# Nanobody mutations at the surface of a MarR family regulator

An arginine projects from a strand of the target, a MarR family transcriptional regulator from Dyadobacter, and meets acidic, aromatic and basic side chains of a 123-residue nanobody. Each step below mutates the incumbent, the best nanobody design so far, and is judged against it. All structures and binding effects described here are computed, not measured.

Target sequence: MKKDSILTVFFSAIEKDQRLGISHIGLCVTLICLWEKQGFKGPVDAFGKEIMRLSRIASTATYQKLLRQLVQYGYIRYLPSYYKGKASKIFLYLKPSEERGD

Starting nanobody: QVQLQESGGGLVQAGGSLRLSCAASGQTSSISDTGWFRQAPGKEREFVALIFKDGGITYYADSVQGRFTISRDNAETTVYLQMNSLKPEDTAVYYCAAVDKRKRSGLNPFQYWGQGTQVTVSS

Co-folded model of the target and the binder:
């Protein structure tokens, strides 16, 4: 087997977690796509409005709720920006596979 | 309470290496993740590196990717930052910070901070 894609790793990690609904999954997939565009280097560095647009989350309140839940469940960590005009950083609790085992 | 103490800073020539240590004491069983941050005079504090609890997940700022390595000892009470190929722009006070697993649900997870150690890279 070639190395697993990050999406395969993600869906394996959430397989039995019934707390996650379609909105959580949509947000995570959006974050994974943004992370891939960064070459999987560093945490996701994007403004909340961009994340909301891409994930189709219309309400800031809903976005913040989903984000807090993903932090609580352990799927992400969040580093707030201390400065205006700088995006917060989102760390995915996922490791891009660089192994080819199978 | 958790207390963090950095060590290993100093003066080094460009291209050189330093290894920083972050020793944790107190109620260290509550620590899940540890990170390094830095602040140069007149600049914002910036993220450098993060290591998650399981030790297999690490993150680096783009500016240090490939040059710096974060690691943790077997007891998981000391976290290291190996800094190679140092550049003058790496000159800063370096801080370690830790996440308390009991308070991770908040959107400001770094509860504990060290006092910092100076790293100076000369041309």
């Amino acid at each position: 087997m070639k190395k697993d894609s990050i999406l395969t790793v993600f869906f394996s990690a959430i397989e039995k977690d019934q707390r996650l609904g379609i909105s959580h999954i949509g947000l995570c997939v959006t974050l994974i796509c943004l992370w891939e565009k960064q070459g999987f280097k560093g945490p996701v560095d994007a403004f909340g409005k961009e994340i909301m647009r891409l994930s189709r989350i219309a309400s800031t309140a809903t976005y913040q709720k989903l984000l807090r839940q993903l932090v609580q469940y352990g799927y992400i960590r969040y580093l707030p920006s201390y400065y205006k005009g700088k995006a917060s950083k989102i760390f995915l609790y996922l490791k891009p596979s660089e192994e080819r085992g199978d | 309470q958790v207390q963090l103490q950095e060590s290993g800073g100093g003066l080094v020539q460009a291209g050189g290496s330093l290894r920083l240590s972050c020793a944790a004491s107190g109620q260290t069983s509550s620590i899940s993740d540890t990170g390094w941050f830095r602040q140069a005079p007149g600049k914002e504090r910036e993220f450098v590196a993060l290591i998650f609890k399981d030790g297999g997940i690490t993150y680096y700022a783009d500016s240090v990717q490939g040059r710096f390595t974060i690691s943790r000892d077997n007891a998981e009470t000391t976290v290291y930052l190996q800094m190679n190929s140092l550049k003058p722009e790496d000159t800063a006070v370096y801080y370690c910070a830790a996440v308390d697993k009991r308070k991770r649900s908040g959107l400001n997870p770094f509860q504990y901070w060290g006092q910092g150690t100076q790293v100076t890279v000369s041309s």

Numbering is sequential along each chain and follows no antibody scheme. The arginine is target R77, and its binder partners are D33 in CDR1, F52 in CDR2 and R104 in CDR3. CDR2 also covers target F91 and Y93, while CDR3 reaches target Y78 and the helix bearing L67 and R68. Binder framework residues F37, E44 and F47 extend the interface.

## Step 1: Y59I and P109V

Binder Y59, in CDR2, rests against target W35, G42, P43, F91 and L92 and hydrogen-bonds to the L92 backbone. Binder P109, in CDR3, contacts target Y78. In terms of predicted binding, the pair is a large step backward, and the starting design stays.

The variant cannot be placed reliably on the target. Isoleucine lacks tyrosine's ring and hydroxyl, and valine removes proline's backbone constraint, so either mutation could be responsible.

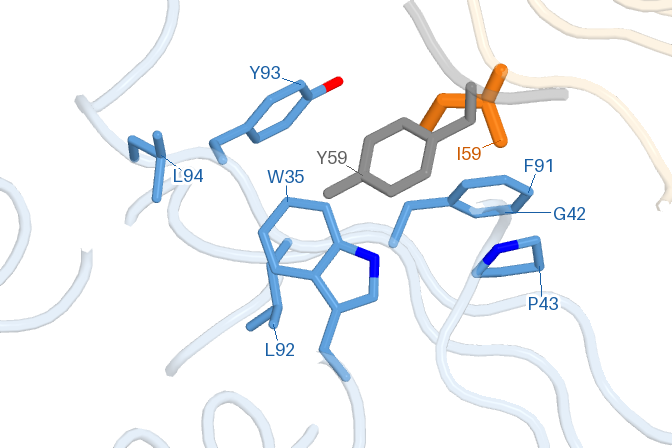
Y59I is shown with the old side chain in gray, the new one in orange, and target residues including W35, P43, F91 and L92 in blue. In every panel, a dashed line is a polar contact in that particular model; the discussion ignores those that don't recur across predictions.

## Step 2: D54N and Y59F

Binder D54, in CDR2, hydrogen-bonds to target Y93, and binder Y59 to the backbone of target L92. The modeled double mutation appears to impair binding severely and is discarded.

No dependable bound structure emerges. Phenylalanine keeps the ring but lacks the hydroxyl, which suggests that the bond to target L92 matters, although the loss of charge at binder position 54 may also contribute.

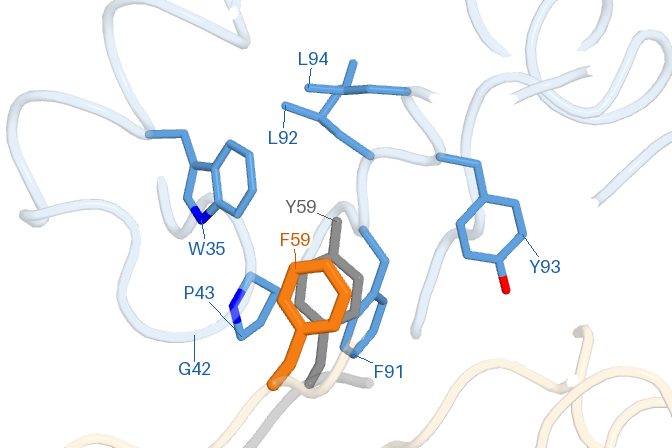
Y59F is shown among target W35, G42, P43, F91 and L92.

## Step 3: F52L

Binder F52, in CDR2, lies against target R77 and Y93. With F52L, the modeled complex seems far more loosely bound, so phenylalanine stays.

The new contacts are uncertain, but the loss belongs to this mutation alone. A flat aromatic ring can stack with arginine and tyrosine side chains, and the smaller, branched leucine probably cannot fill that role.

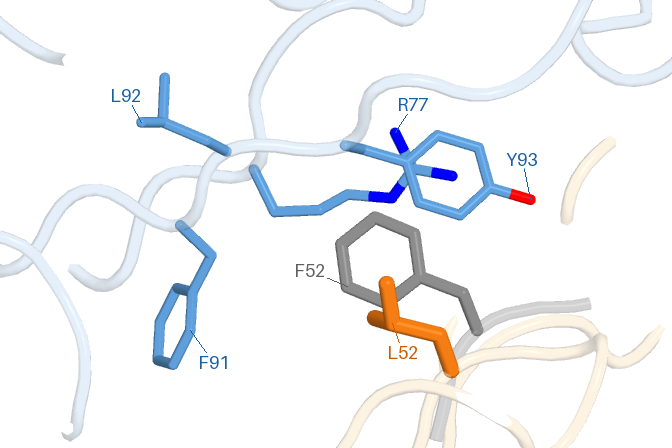
F52L is shown near target R77, F91, L92 and Y93.

## Step 4: N108F and F110M

In CDR3, binder N108 contacts target P80 and binder F110 contacts target L79. Should both mutations be adopted, the target is expected to be held more weakly, and neither is kept.

The variant's placement is unresolved. Added bulk at position 108 and the lost ring at 110 are both plausible causes.

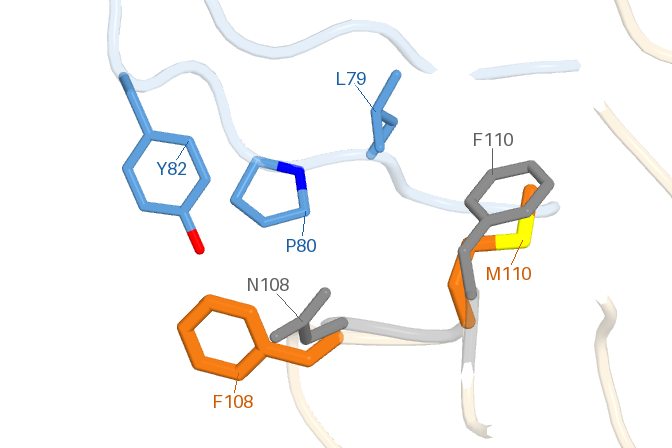
N108F and F110M are shown with target L79, P80 and Y82.

## Step 5: G56V and L107I

Binder G56, in CDR2, grazes target K95, while binder L107, in CDR3, sits against target L67, R68 and Y78. Against the incumbent, predicted binding is weaker, and the starting design remains.

The structure is too uncertain to show new contacts. Valine may restrict a backbone shape that glycine allows, or isoleucine's earlier branching may fit the helix less well.

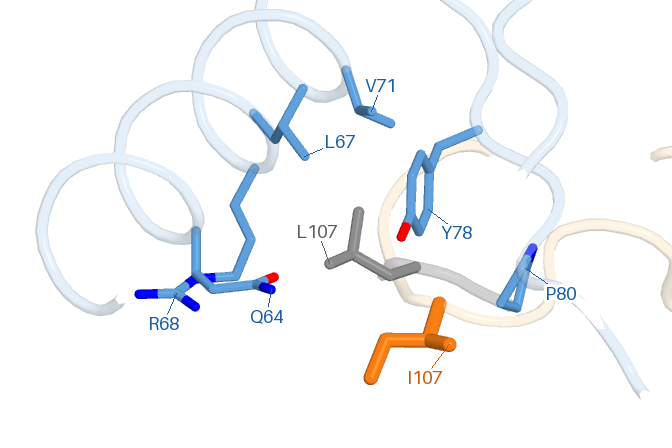
L107I is shown facing target L67, R68, V71 and Y78.

## Step 6: D54R and P109M

Binder D54 hydrogen-bonds to target Y93, and binder P109 touches target Y78. According to the prediction, this variant binds better than the incumbent, and both mutations are carried forward.

Binder R54 bonds to target Y93 through its own backbone, hydrogen-bonds to the backbone of target E98, and contacts target E99 and G101. Binder M109 lies against target R77 as well as Y78. A long cation may suit the acidic residues near the target's end, and flexible methionine may cover the strand better, but their contributions are not separated.

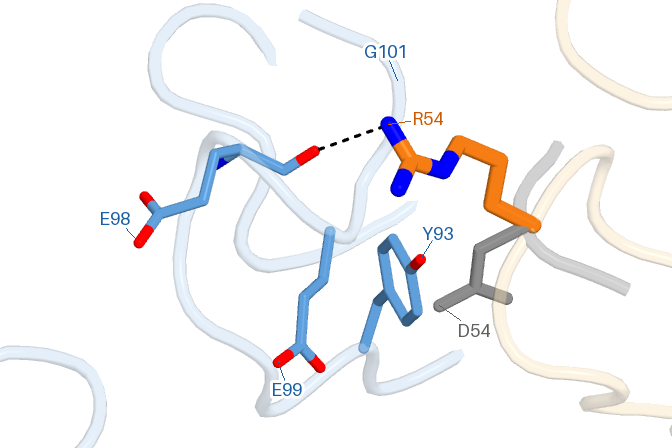
D54R is shown with target Y93, E98, E99 and G101.

## Step 7: L107M

Binder L107 still contacts target L67, R68 and Y78. In terms of computed binding, L107M is neither a gain nor a loss, and leucine is retained.

Methionine keeps target R68 and Y78 but loses L67, and binder R54 loses its backbone bond to target Y93. The site seems to tolerate this similarly sized hydrophobic side chain despite those changes.

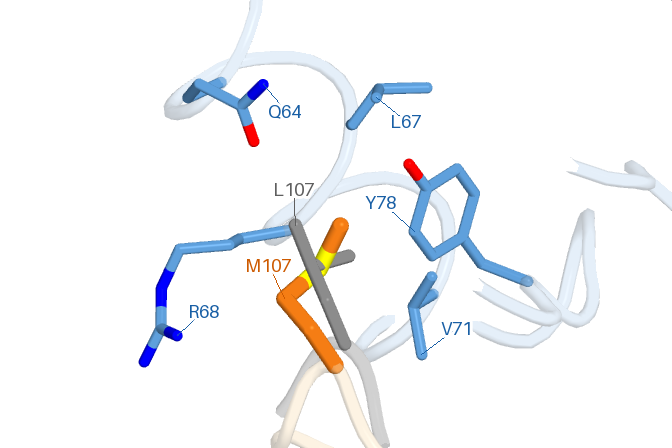
L107M is shown beside target L67, R68, V71 and Y78.

## Step 8: S105D

In the incumbent, binder S105 in CDR3 only brushes target R68. The modeled S105D appears to leave binding unaffected and is not taken up.

Aspartate makes glancing contact with target R68 and V71 and forms no salt bridge, so its charge probably adds little. Elsewhere, binder M109 gains contact with target L79.

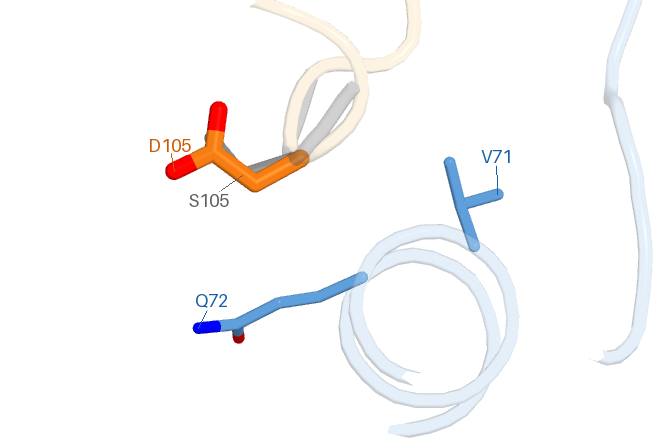
S105D is shown near target V71 and Q72.

## Step 9: G106F

Binder G106, in CDR3, has only marginal contact with target V71. With G106F, the predicted complex seems more tightly bound, and this variant becomes the incumbent.

The new ring settles against target L67, R68 and Y78, the same residues that binder L107 now gives up, and binder M109 reaches target L79. The patch thus changes occupant, and a broad aromatic face probably covers it better than leucine does.

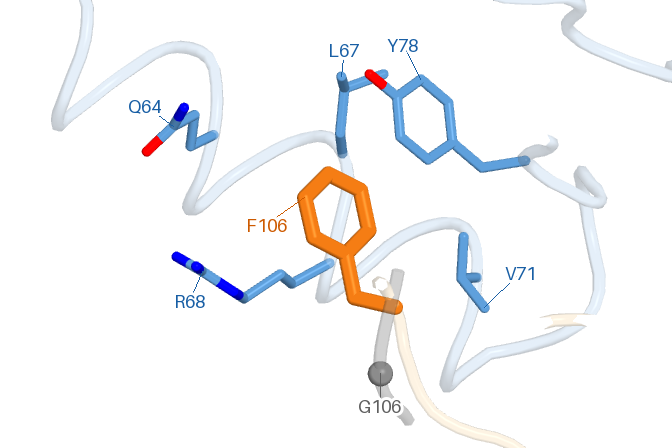
G106F is shown against target Q64, L67, R68, V71 and Y78.

## Step 10: D33E, V99A and S105D

Binder D33 forms a salt bridge with target R77, whereas binder V99 and S105, both in CDR3, have no persistent target contact in the incumbent. Should all three mutations be adopted, the target is predicted to be held more tightly, and all are carried forward.

Binder E33 keeps the salt bridge and also lies against target R77, while binder A99 and D105 make no lasting contact. Binder I57 gains target L94, and binder F110 loses target L79. Glutamate's extra methylene is a plausible source of the gain, although this step does not isolate it.

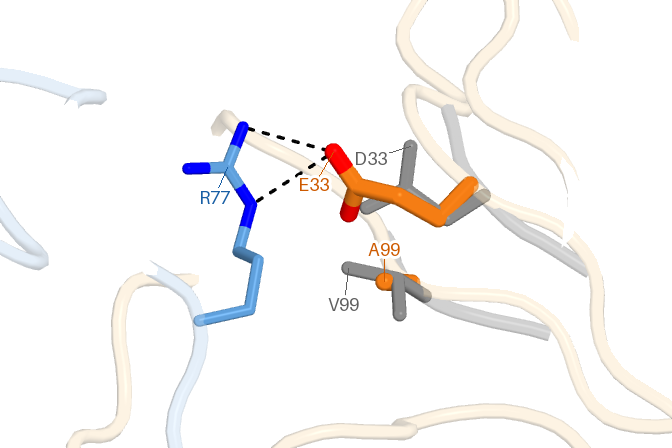
D33E and V99A are shown with target R77.

## Step 11: K53R, K101R and Q111A

Binder K53 in CDR2 and K101 and Q111 in CDR3 have no sustained contact with the target. Compared with the incumbent, the triple mutant is weaker in predicted binding and is set aside.

Binder R101 skims target R77, binder R53 and A111 remain unengaged, and binder R104 gains contact with target V71. These small changes do not identify a cause.

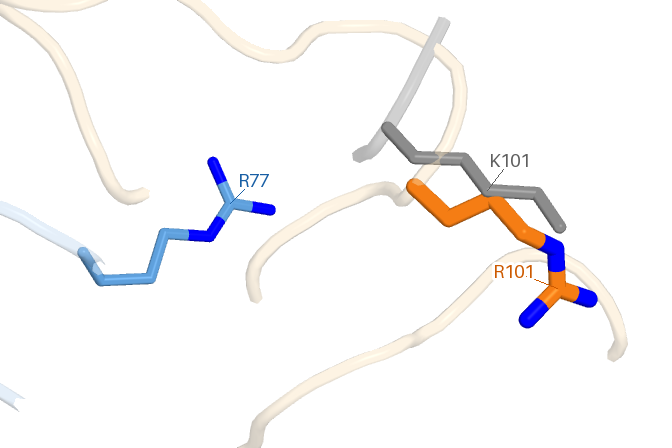
K101R is shown near target R77.

## Step 12: K53R and K101R

The same two binder lysines, neither in regular contact with the target, are mutated with Q111 left intact. According to the prediction, this variant binds about as well as the incumbent, which stays.

Neither arginine engages the target consistently, and binder E44 loses its close packing with target K86. The charge-preserving swaps seem tolerated, which points to Q111A as the liability in the previous step.

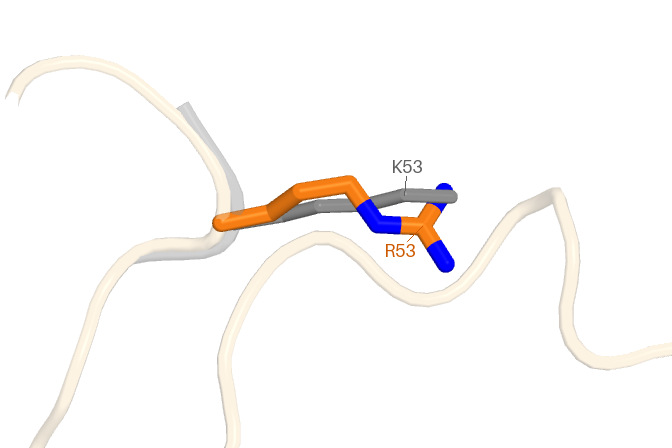
K53R is shown with no target residue close enough to draw.

## Step 13: F52L and L107Y

Binder F52 contacts target R77 and Y93, and binder L107 now bonds through its backbone to target Y82. In terms of predicted binding, the pair is a major setback and is rejected.

Binder L52 keeps target Y93 but loses R77, while binder Y107 touches and hydrogen-bonds to target R68. Binder I57 loses target Y93 and L94, and binder Y59 loses its packing with target L92. Together with step 3, this suggests that the F52 ring helps seat CDR2, although L107Y may share the blame.

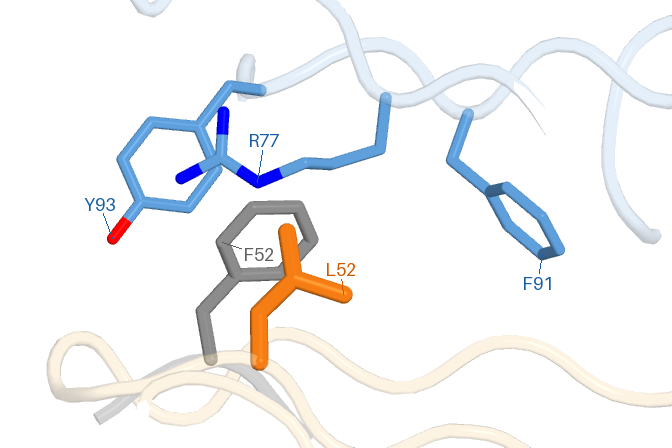
F52L is shown with target R77, F91 and Y93.

## Step 14: Q111A

Binder Q111 has no stable target contact. Modeled alone, Q111A appears to impair binding, so glutamine stays.

Alanine makes no lasting contact either. Binder S32 gains a hydrogen bond to target R77, and binder R104 and F110 gain target V71 and L79, respectively. These gains do not explain the loss; glutamine may instead support the shape of CDR3.

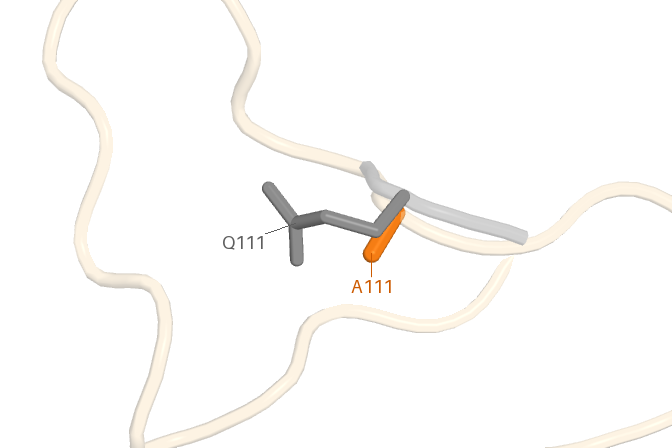
Q111A is shown without target residues, as none lies near enough.

## Step 15: E33D

Binder E33 both lies against target R77 and forms a salt bridge with it. With the reversion E33D, the computed complex seems much more loosely bound, and glutamate is kept.

Aspartate makes the same kinds of contact, so contacts alone do not account for the drop. The longer side chain probably permits better geometry for the charge pair, which supports a role for D33E in step 10.

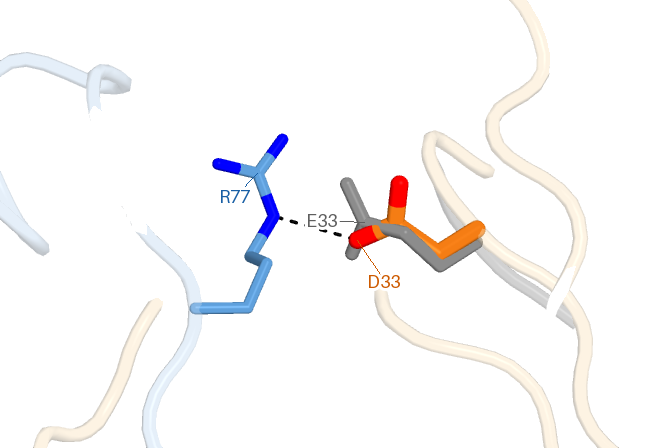
E33D is shown opposite target R77.

## Step 16: S30R

Binder S30, in CDR1, makes no persistent target contact. Should S30R be adopted, the target is expected to be held more weakly, so serine remains.

Arginine finds no steady partner. Binder E44 loses its packing and salt bridge with target K86, and binder Y59 its packing with target L92, while binder F47 and R104 gain target L79 and V71, respectively. The pattern suggests an indirect shift in how the nanobody sits.

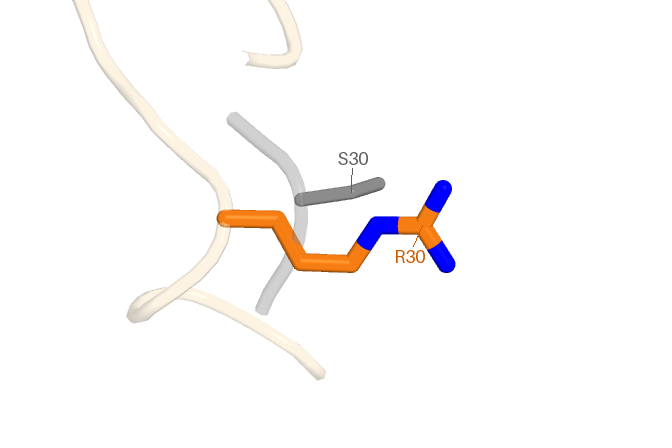
S30R is shown with no target residue within drawing range.

## The resulting design

The best design is that of step 10, carrying D33E, D54R, V99A, S105D, G106F and P109M. It is predicted to bind far better than the start, and its interface is modeled with confidence.

Final nanobody: QVQLQESGGGLVQAGGSLRLSCAASGQTSSISETGWFRQAPGKEREFVALIFKRGGITYYADSVQGRFTISRDNAETTVYLQMNSLKPEDTAVYYCAAADKRKRDFLNMFQYWGQGTQVTVSS

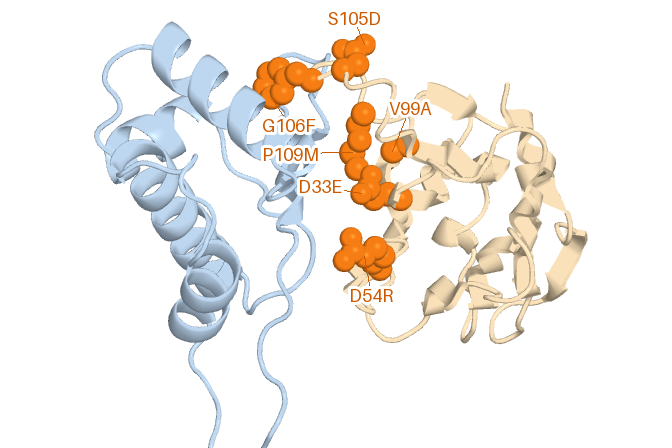
The final complex is shown with the target in pale blue, the binder in pale orange, and side chains that differ from the start as orange spheres.

## What the target wants from a binder

Around target R77, the predictions favor glutamate at binder position 33 and an aromatic ring at 52; even the conservative E33D and F52L are costly. They favor phenylalanine at binder 106 against target L67, R68, V71 and Y78. Methionine at 109, spanning target R77, Y78, L79 and F91, is favored jointly with arginine at 54, whose backbone bond to target Y93 persists in the final model although its contacts near the target's end do not.

Binder Y59, with its hydrogen bond to the backbone of target L92, appears worth keeping, though it is only ever mutated alongside another residue. Framework contacts from binder F37, E44 and F47 persist but are untested by mutation.

The predictions also disfavor Q111A and S30R, so a position without target contact is not necessarily free to change. The pairs G56V with L107I and N108F with F110M are likewise disfavored, with the responsible mutation in each unresolved.